# Designing a minibinder for a Sutterella cyclic nucleotide-binding domain-containing protein

The target is a cyclic nucleotide-binding domain-containing protein from Sutterella.

Target sequence: MSDFRYAPIYGRNPWLMVEDADEVADFFRNSGTPFVSHRRDIVHFGSQPHVYWIESGLVASSATTDVDKVRWIGLFSRRTLLGSVRAIGHGKAAMTLMATAVTDVSGFAIPLELYARWVSENPERERAMLLNCIAKSECQVEGDLVNDLCSVDDRVEIAVAVLFRAAGITEAQLPAALPWDIPVSDIASLVHAERAMTSRAVGRMVSSGLLERSGRTFVLKAVPPAARLWWDA

Starting binder sequence: MKYVKKYSKKYKKVKDKVDEAMKDPKKRKKLAKEVMELLEELDKAIVEVVDEYMKDKKKLEELEKVMEIKIRLMRLFIKYLRKSA

A model of the two together, with the target as the first chain:
């Protein structure tokens, strides 16, 4: 039995949730029901609350308010649970969060009550889940702080870097192409900025040589300076 | 609340240095390093508080307050110090 350690970092990847342990992956792959979500679909399964293990793809969480702009507050990629924090809560959430497939997504779904029971059966598992949920909340808070405190240019540099990290791309692999088609409007949803402002910030990354656009594909040439702190997280 | 008392004091000590640090690049860089080290220390403390909570559920309030102190320190770092790190 391996000792799970909360891997404390300052400057967790803003928005991008930490991965879950191998034991969780095994449980979901062995006991979960396969699911797929097409790009832009709301991630859901059946009529009851579920927790989702993401095997491939990218998911964004957002507030359920139906306003002119979608404001994303978190990102979930491979080897990550979506919805696990609900297993800790005993009351209803004050705000409903929506999970939207940013790319095509596949994984495994387990009913929330079954997941919660499985966690509670083993104190070490419960401890690991609590630490992981704390870490996930810190990723969300870090993204909120970036959006609150950084310039739009800095936010966009950080967001682009985070997308490459979500795809599993390391610094040694740069220059690299993002394996997903991510429109500027999605980046705008993540950094809470107007699409036009976001587009201009992306354009400045291109003109400075940090980023290249090849058709619909982003190629990141080097770690953006604004993102350096968070890249190594 | 031994963790809350300890880290509230350390946060205040850091916060009290910000104004002077913003006037002097060397002090700003030194404070940025001090804050990064404190964040690492605080992450270890959070694990310890979780362990106490697992043994005694009355520790939930202390866990929540230590988490709040960390968030305040993160805000201070990002707002004032991140480009000095």
């Amino acid at each position: 039995m391996s000792d799970f350690r909360y891997a404390p970092i300052y400057g967790r990847n803003p928005w991008l949730m930490v991965e879950d342990a191998d034991e969780v992956a095994d449980f979901f792959r062995n006991s979960g029901t396969p699911f797929v979500s097409h790009r832009r679909d709301i991630v859901h399964f059946g009529s009851q609350p579920h927790v989702y293990w993401i095997e491939s793809g990218l998911v964004a969480s957002s507030a359920t308010t139906d306003v002119d702009k979608v404001r994303w507050i978190g990102l979930f990629s491979r080897r990550t649970l979506l919805g696990s924090v609900r297993a800790i809560g005993h009351g209803k959430a004050a705000m409903t969060l929506m999970a939207t497939a940013v790319t095509d997504v596949s994984g495994f779904a387990i009913p929330l009550e079954l997941y919660a029971r499985w966690v509670s059966e083993n104190p070490e598992r419960e401890r690991a889940m609590l630490l992981n949920c704390i870490a996930k909340s810190e990723c969300q808070v870090e993204g909120d702080l970036v959006n609150d405190l950084c310039s739009v240019d800095d936010r966009v540099e950080i967001a682009v870097a985070v997308l490459f990290r979500a795809a599993g791309i390391t610094e040694a692999q740069l220059p690299a192409a993002l394996p997903w088609d991510i429109p500027v409007s999605d980046i705008a949803s993540l950094v809470h900025a107007e699409r036009a402002m976001t587009s201009r910030a992306v354009g400045r990354m291109v003109s400075s040589g940090l980023l290249e656009r090849s058709g619909r594909t982003f190629v990141l040439k080097a770690v953006p300076p604004a993102a350096r702190l968070w890249w190594d997280a | 609340m031994k963790y809350v008392k300890k880290y509230s004091k350390k946060y205040k000590k850091v916060k009290d240095k910000v104004d002077e640090a913003m006037k002097d690049p060397k002090k700003r860089k030194k404070l940025a390093k001090e804050v990064m080290e404190l964040l690492e220390e605080l992450d270890k403390a959070i694990v310890e508080v979780v362990d106490e909570y697992m043994k005694d559920k009355k520790k939930l309030e202390e866990l929540e307050k230590v988490m709040e102190i960390k968030i305040r320190l993160m805000r201070l770092f990002i707002k004032y110090l991140r480009k000095s790190a």

All structures and binding outcomes here are computational predictions, and none has been measured.

## Round 1

Problem: How does Lys70Asn, in the binder's third helix, compare with the starting design?

Solution: It ranks far worse. Lys70 packs against the target's Glu138 and forms a salt bridge with it, despite lying near the target's positively charged Arg12. The variant cannot be placed reliably on the target, probably because the shorter, neutral asparagine cannot keep that charge pair.

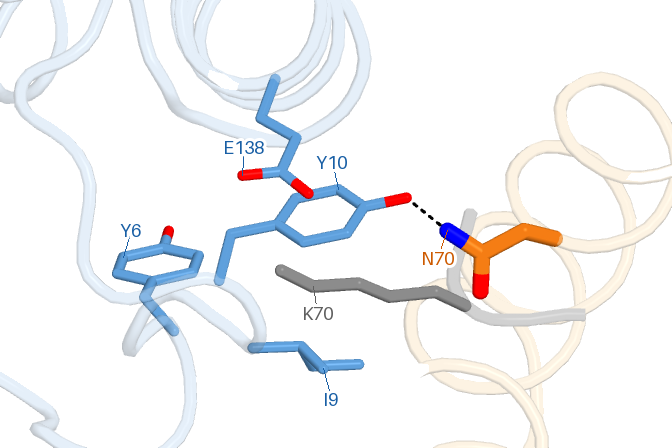
Lys70Asn near the target's Tyr6, Ile9, Tyr10 and Glu138, with the old side chain gray, the new one orange and target residues blue. Each close-up shows one of several predicted models, with close polar atoms joined by dashes; the text counts only contacts that most of the models share.

## Round 2

Problem: What does Met67Asn, also in the third helix, do to the starting design?

Solution: The design ranks far worse. Met67 rests on the target's Ile134, a pairing of two hydrophobic side chains. With asparagine, no dependable binding arrangement emerges, which suggests that a short polar group is a poor cover for this nonpolar surface.

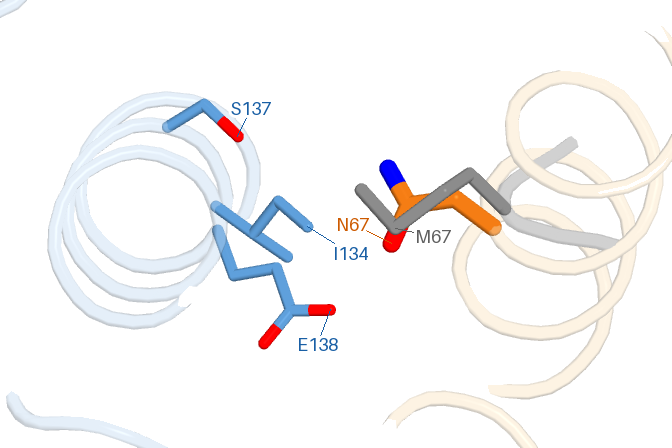
Met67Asn overlaid on the earlier pose, beside the target's Ile134, Ser137 and Glu138.

## Round 3

Problem: How does the starting design fare with Lys70Val?

Solution: This variant ranks far worse, and its position on the target is uncertain. Valine is hydrophobic but has neither lysine's reach nor its charge. As with asparagine, losing the salt bridge to the target's Glu138 is a likely cause.

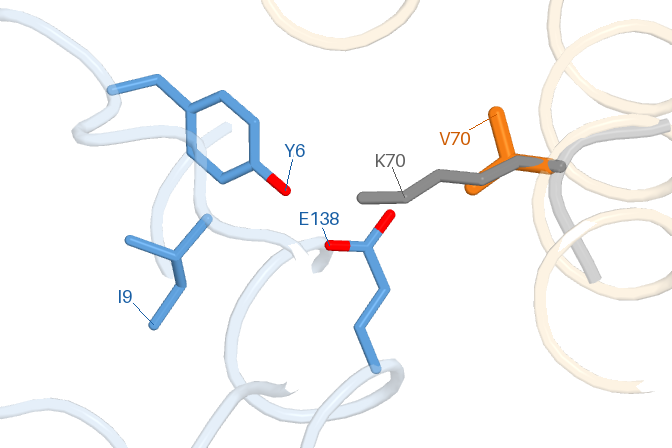
Lys70Val overlaid on the earlier pose, near the target's Tyr6, Ile9 and Glu138.

## Round 4

Problem: What follows from Asp43Glu+Tyr53Phe, both in the binder's second helix?

Solution: The pair ranks better and becomes the best design so far. Asp43 packs on the target's Tyr6 and hydrogen-bonds to the backbone of Ile9, but lies close to the like-charged Glu138. Glu43, longer by one carbon, instead forms a salt bridge with the target's Arg12. Phe53 lacks tyrosine's hydroxyl and keeps the packing on the target's Leu130.

Trading a repulsion for an attraction plausibly helps, though neither substitution is tested alone. Both are carried forward.

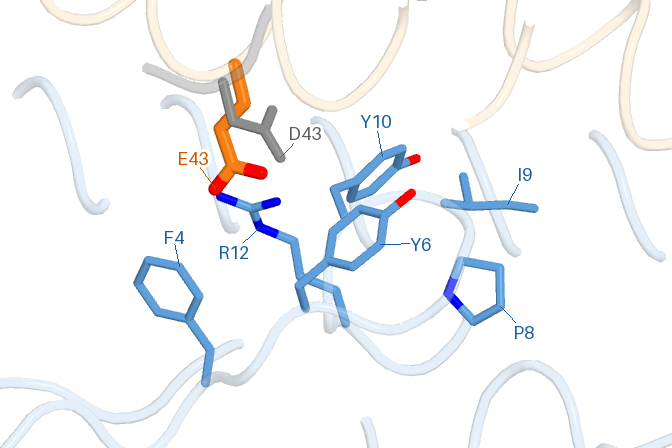
Asp43Glu among the target's Tyr6, Pro8, Ile9, Tyr10 and Arg12.

## Round 5

Problem: Where does Lys70Asp stand against the best design so far?

Solution: It ranks far worse, with no trustworthy pose. Aspartate puts a negative charge where lysine pairs with the target's Glu138, so it may repel its former partner. The target's nearby Arg12 could in principle welcome an acid, but evidently does not compensate.

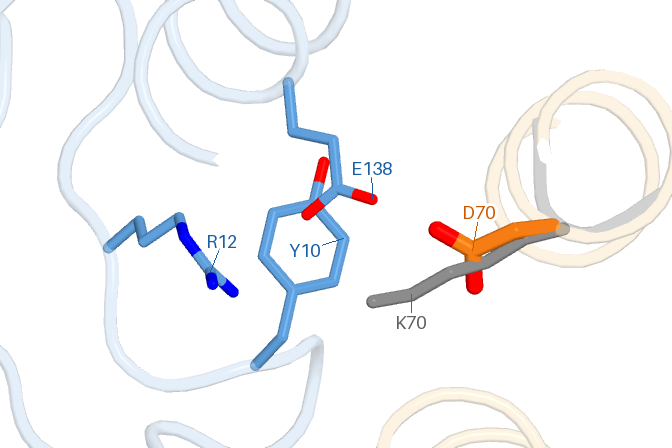
Lys70Asp overlaid on the earlier pose, near the target's Tyr10, Arg12 and Glu138.

## Round 6

Problem: What is the effect of Ile71Met+Arg75Met in the third helix?

Solution: Together they rank far worse. Ile71 packs on the target's Val141, while Arg75 lies against its Leu145 and Leu149 and forms a salt bridge with Asp148. The variant finds no convincing placement. Methionine removes the branching at 71 and the charge at 75, and this round cannot separate those effects.

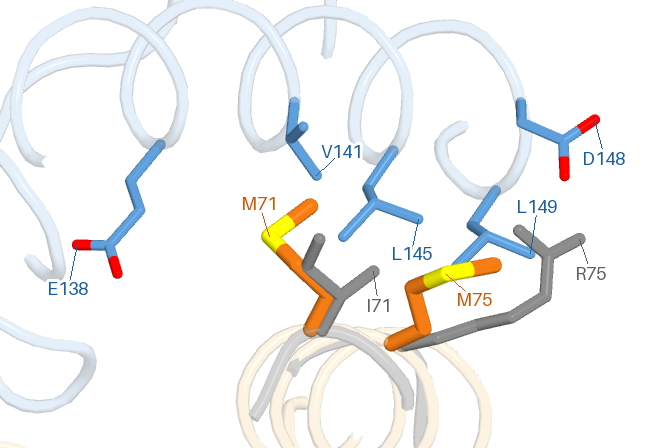
Ile71Met+Arg75Met overlaid on the earlier pose, facing the target's Val141, Leu145, Asp148 and Leu149.

## Round 7

Problem: How does Leu39Phe+Ile78Val, spanning the second and third helices, perform?

Solution: The combination ranks far worse and leaves the binding arrangement unresolved. Leu39 touches the target's Ile9, and Ile78 packs on its Leu145 and Leu149. Both replacements remain hydrophobic, but phenylalanine could crowd the first site and valine could underfill the second.

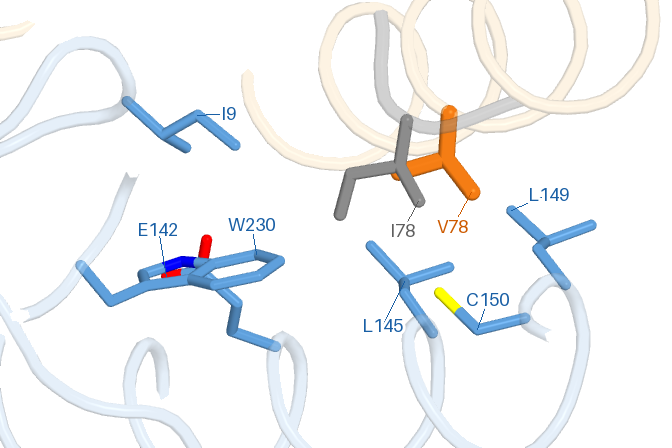
Ile78Val overlaid on the earlier pose, near the target's Glu142, Leu145, Leu149 and Trp230.

## Round 8

Problem: What happens with Leu39Phe on its own?

Solution: Alone, it also ranks far worse, without a reliable pose. A rigid aromatic ring may not fit where leucine meets the target's Ile9. This substitution is enough to account for round 7, so the effect of Ile78Val remains unknown.

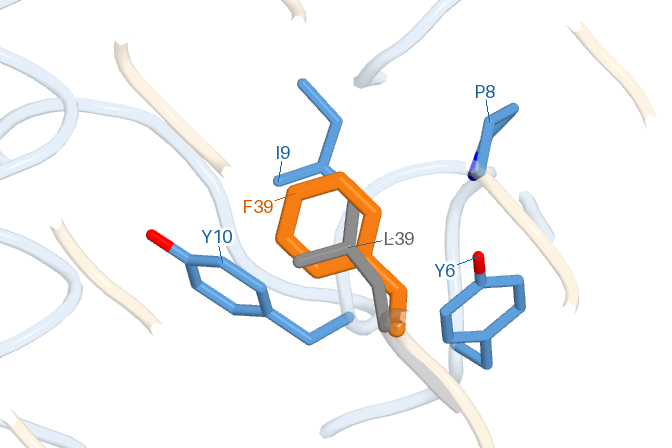
Leu39Phe overlaid on the earlier pose, beside the target's Tyr6, Pro8, Ile9 and Tyr10.

## Round 9

Problem: How does Met36Glu, in the second helix, affect the ranking?

Solution: The variant ranks far worse and cannot be positioned with confidence. Met36 only grazes the target's Tyr6 and Pro8, so its contacts do not explain so large a drop. A charge may be unwelcome beside these rings, but that is conjecture.

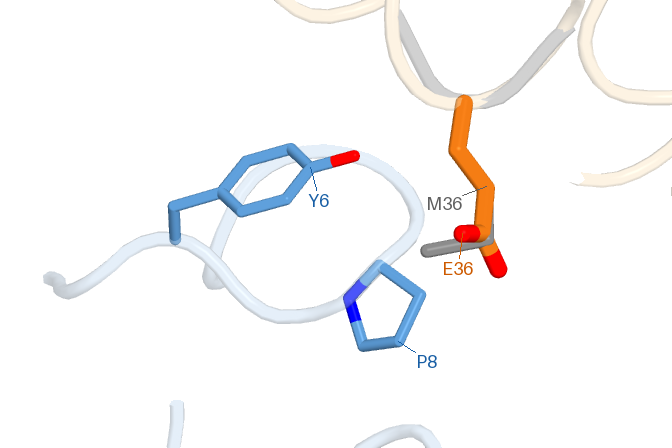
Met36Glu overlaid on the earlier pose, near the target's Tyr6 and Pro8.

## Round 10

Problem: What does Arg75Lys do to the best design so far?

Solution: It ranks far worse, and the modelled complex becomes unreliable. Lysine keeps the positive charge but lacks arginine's longer reach and broad, flat guanidinium group. Arginine's shape may be what lets it pair with the target's Asp148 while lying across Leu145 and Leu149.

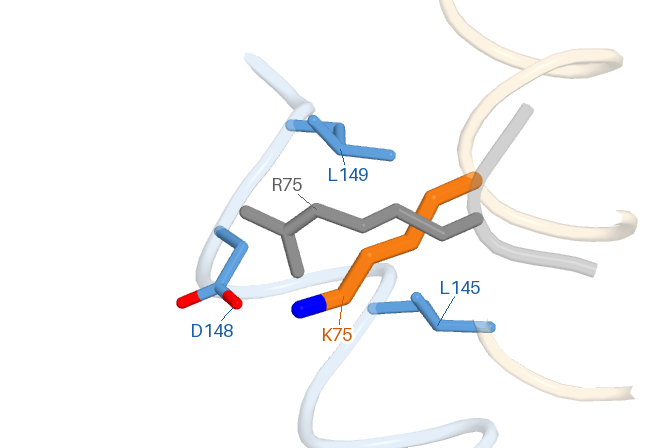
Arg75Lys beside the target's Leu145, Asp148 and Leu149.

## Round 11

Problem: How does the binder fare with Glu40Tyr+Glu43Trp in its second helix?

Solution: This design ranks far worse. Glu40 packs on the target's Tyr6, and Glu43 supplies the salt bridge to its Arg12. With aromatics at both positions, no clear pose is found. The lost charge pair or the added bulk could be responsible, and neither substitution can be singled out.

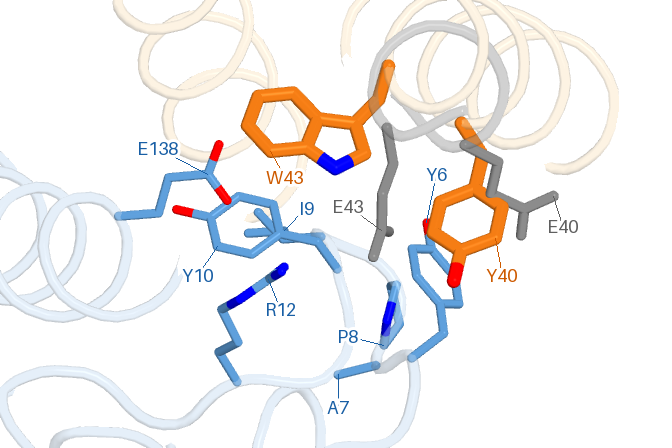
Glu40Tyr+Glu43Trp overlaid on the earlier pose, near the target's Tyr6, Ile9, Tyr10, Arg12 and Glu138.

## Round 12

Problem: What comes of Leu63Gln+Ile78Lys, both in the third helix?

Solution: The pair ranks far worse, with no settled placement on the target. Leu63 packs on the target's Ile134, and Ile78 on its Leu145 and Leu149. Bringing a polar amide and a charge to these hydrophobic surfaces is probably costly, though the share of each is unknown.

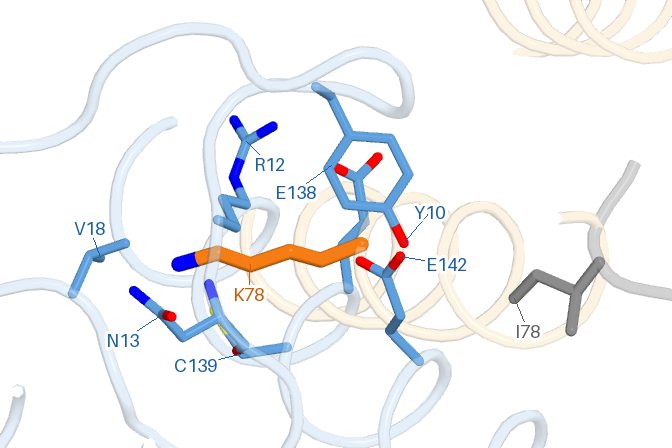
Ile78Lys overlaid on the earlier pose, with the target's Tyr10, Arg12, Glu138 and Glu142 drawn.

## Round 13

Problem: How does Ile71Met compare when Arg75 is left in place?

Solution: It ranks far worse, again with an uncertain pose. Methionine is hydrophobic too, so the compact, branched shape of isoleucine seems to matter against the target's Val141. This substitution could explain round 6 by itself, leaving the cost of Arg75Met undetermined.

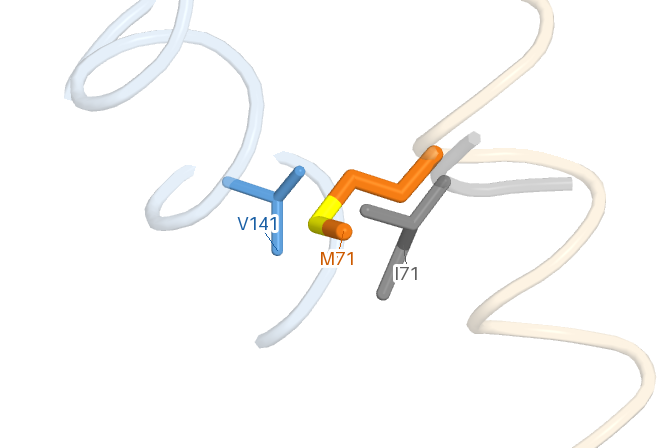
Ile71Met next to the target's Val141.

## Round 14

Problem: What is the result of Glu64Leu+Phe77Tyr in the third helix?

Solution: The design ranks about the same, and neither substitution is kept. Position 64 makes no lasting contact with the target as either glutamate or leucine. Phe77 packs on the target's Ile9 and Leu229, whereas Tyr77 retains only Leu229. The preserved ring may be why the change appears tolerated.

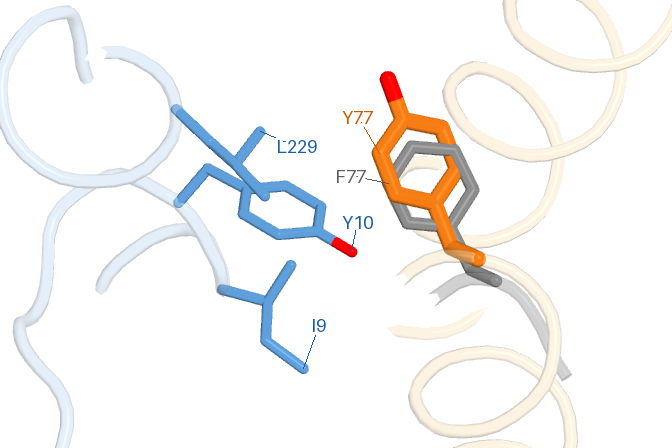
Phe77Tyr near the target's Ile9, Tyr10 and Leu229.

## Round 15

Problem: How does Arg82Trp, near the end of the third helix, perform?

Solution: It ranks better and joins Glu43 and Phe53 in the best design so far. Arg82 forms a salt bridge with the target's Asp154. Tryptophan gives that up and packs against the target's Cys150, Asp154, Ile158, Ala226 and Trp230. Covering this largely hydrophobic patch with a broad ring appears to be worth more than the charge pair, especially as the binder's Lys83 also pairs with Asp154.

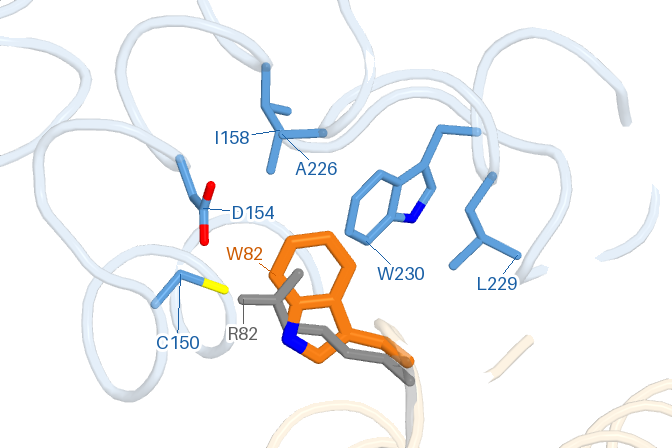
Arg82Trp among the target's Cys150, Asp154, Ile158, Ala226, Leu229 and Trp230.

## Round 16

Problem: What does Glu40Ala+Lys70Leu do to the design carrying Trp82?

Solution: The variant ranks far worse. In the best design so far, Glu40 hydrogen-bonds to the target's Tyr10, and Lys70 packs on its Ile9 and Glu138 while keeping the salt bridge. After the change the binder shifts. Ala40 still meets Tyr10, through packing and a backbone hydrogen bond, but Leu70 makes no stable contact, and the binder's Glu43 ends up near the target's like-charged Glu138.

Losing Lys70 is the likelier cause given the earlier rounds, although Glu40Ala may contribute.

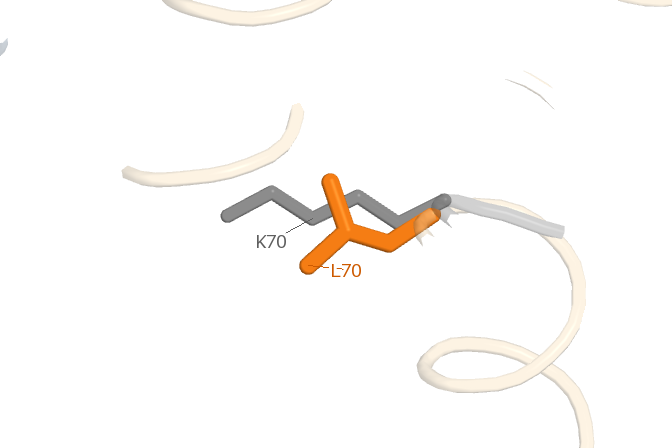
Lys70Leu with the old binder overlaid on the new pose, and no target residue near enough to draw.

## Round 17

Problem: Where does Ile78Tyr+Trp82Met stand against the best design so far?

Solution: It ranks far worse, and the binder moves on the target. Tyr78 keeps the target's Leu145, loses Leu149, packs on Trp230 and Glu142, and hydrogen-bonds to the latter. Met82 leaves the patch that tryptophan covers and touches the target's Tyr6 and Leu229.

Elsewhere, the binder's Lys57 gains a salt bridge with the target's Glu126, but Met36, Lys70 and Met74 lose their packing on the target's Tyr10, Glu138 and Glu142, respectively. The new polar contacts apparently do not repay the lost packing, and either substitution could drive the shift.

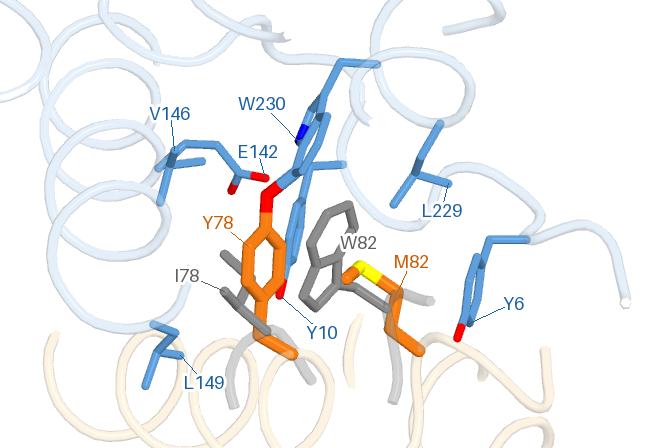
Ile78Tyr+Trp82Met near the target's Tyr6, Glu142, Leu149, Leu229 and Trp230.

## The final design

The best design overall comes from round 15 and carries Asp43Glu+Tyr53Phe+Arg82Trp. It ranks far better than the start, and its interface is predicted with confidence.

Final binder sequence: MKYVKKYSKKYKKVKDKVDEAMKDPKKRKKLAKEVMELLEELEKAIVEVVDEFMKDKKKLEELEKVMEIKIRLMRLFIKYLWKSA

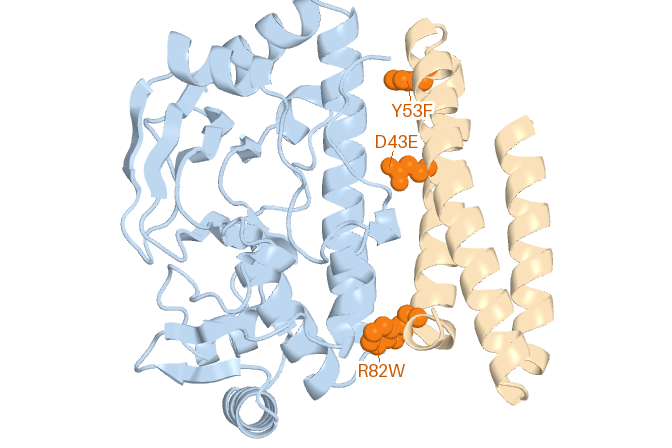
The whole final complex, with the target pale blue, the binder pale orange and side chains that differ from the start as orange spheres.

## What this target wants from a binder

The predictions favor two binder helices that lay closely fitted hydrophobic side chains along the target, flanked by salt bridges.

On the third helix, they favor Met67 against the target's Ile134, branched Ile71 against Val141, and a large aromatic, Trp82, on the patch around Ile158 and Trp230. The binder's Met74 and Ile78 cover the target's Leu145, though neither is varied alone. Lys70 is favored opposite the target's Glu138, and Arg75 opposite Asp148.

On the second helix, the predictions favor Met36 and Leu39 beside the target's Ile9–Tyr10 segment. Glu43, reaching the target's Arg12, and Phe53, on its Leu130, are supported as a pair. The binder's Val50 and Met54 add packing, and Asp51 pairs with the target's Arg127, but these positions are untested.

The predictions disfavor removing or reversing the charge at binder position 70, a short polar residue at 67, an acid at 36 and an aromatic ring at 39. Even the conservative Ile71Met and Arg75Lys rank far worse, so at those positions the modelled interface seems to need a particular shape as well as hydrophobicity or charge.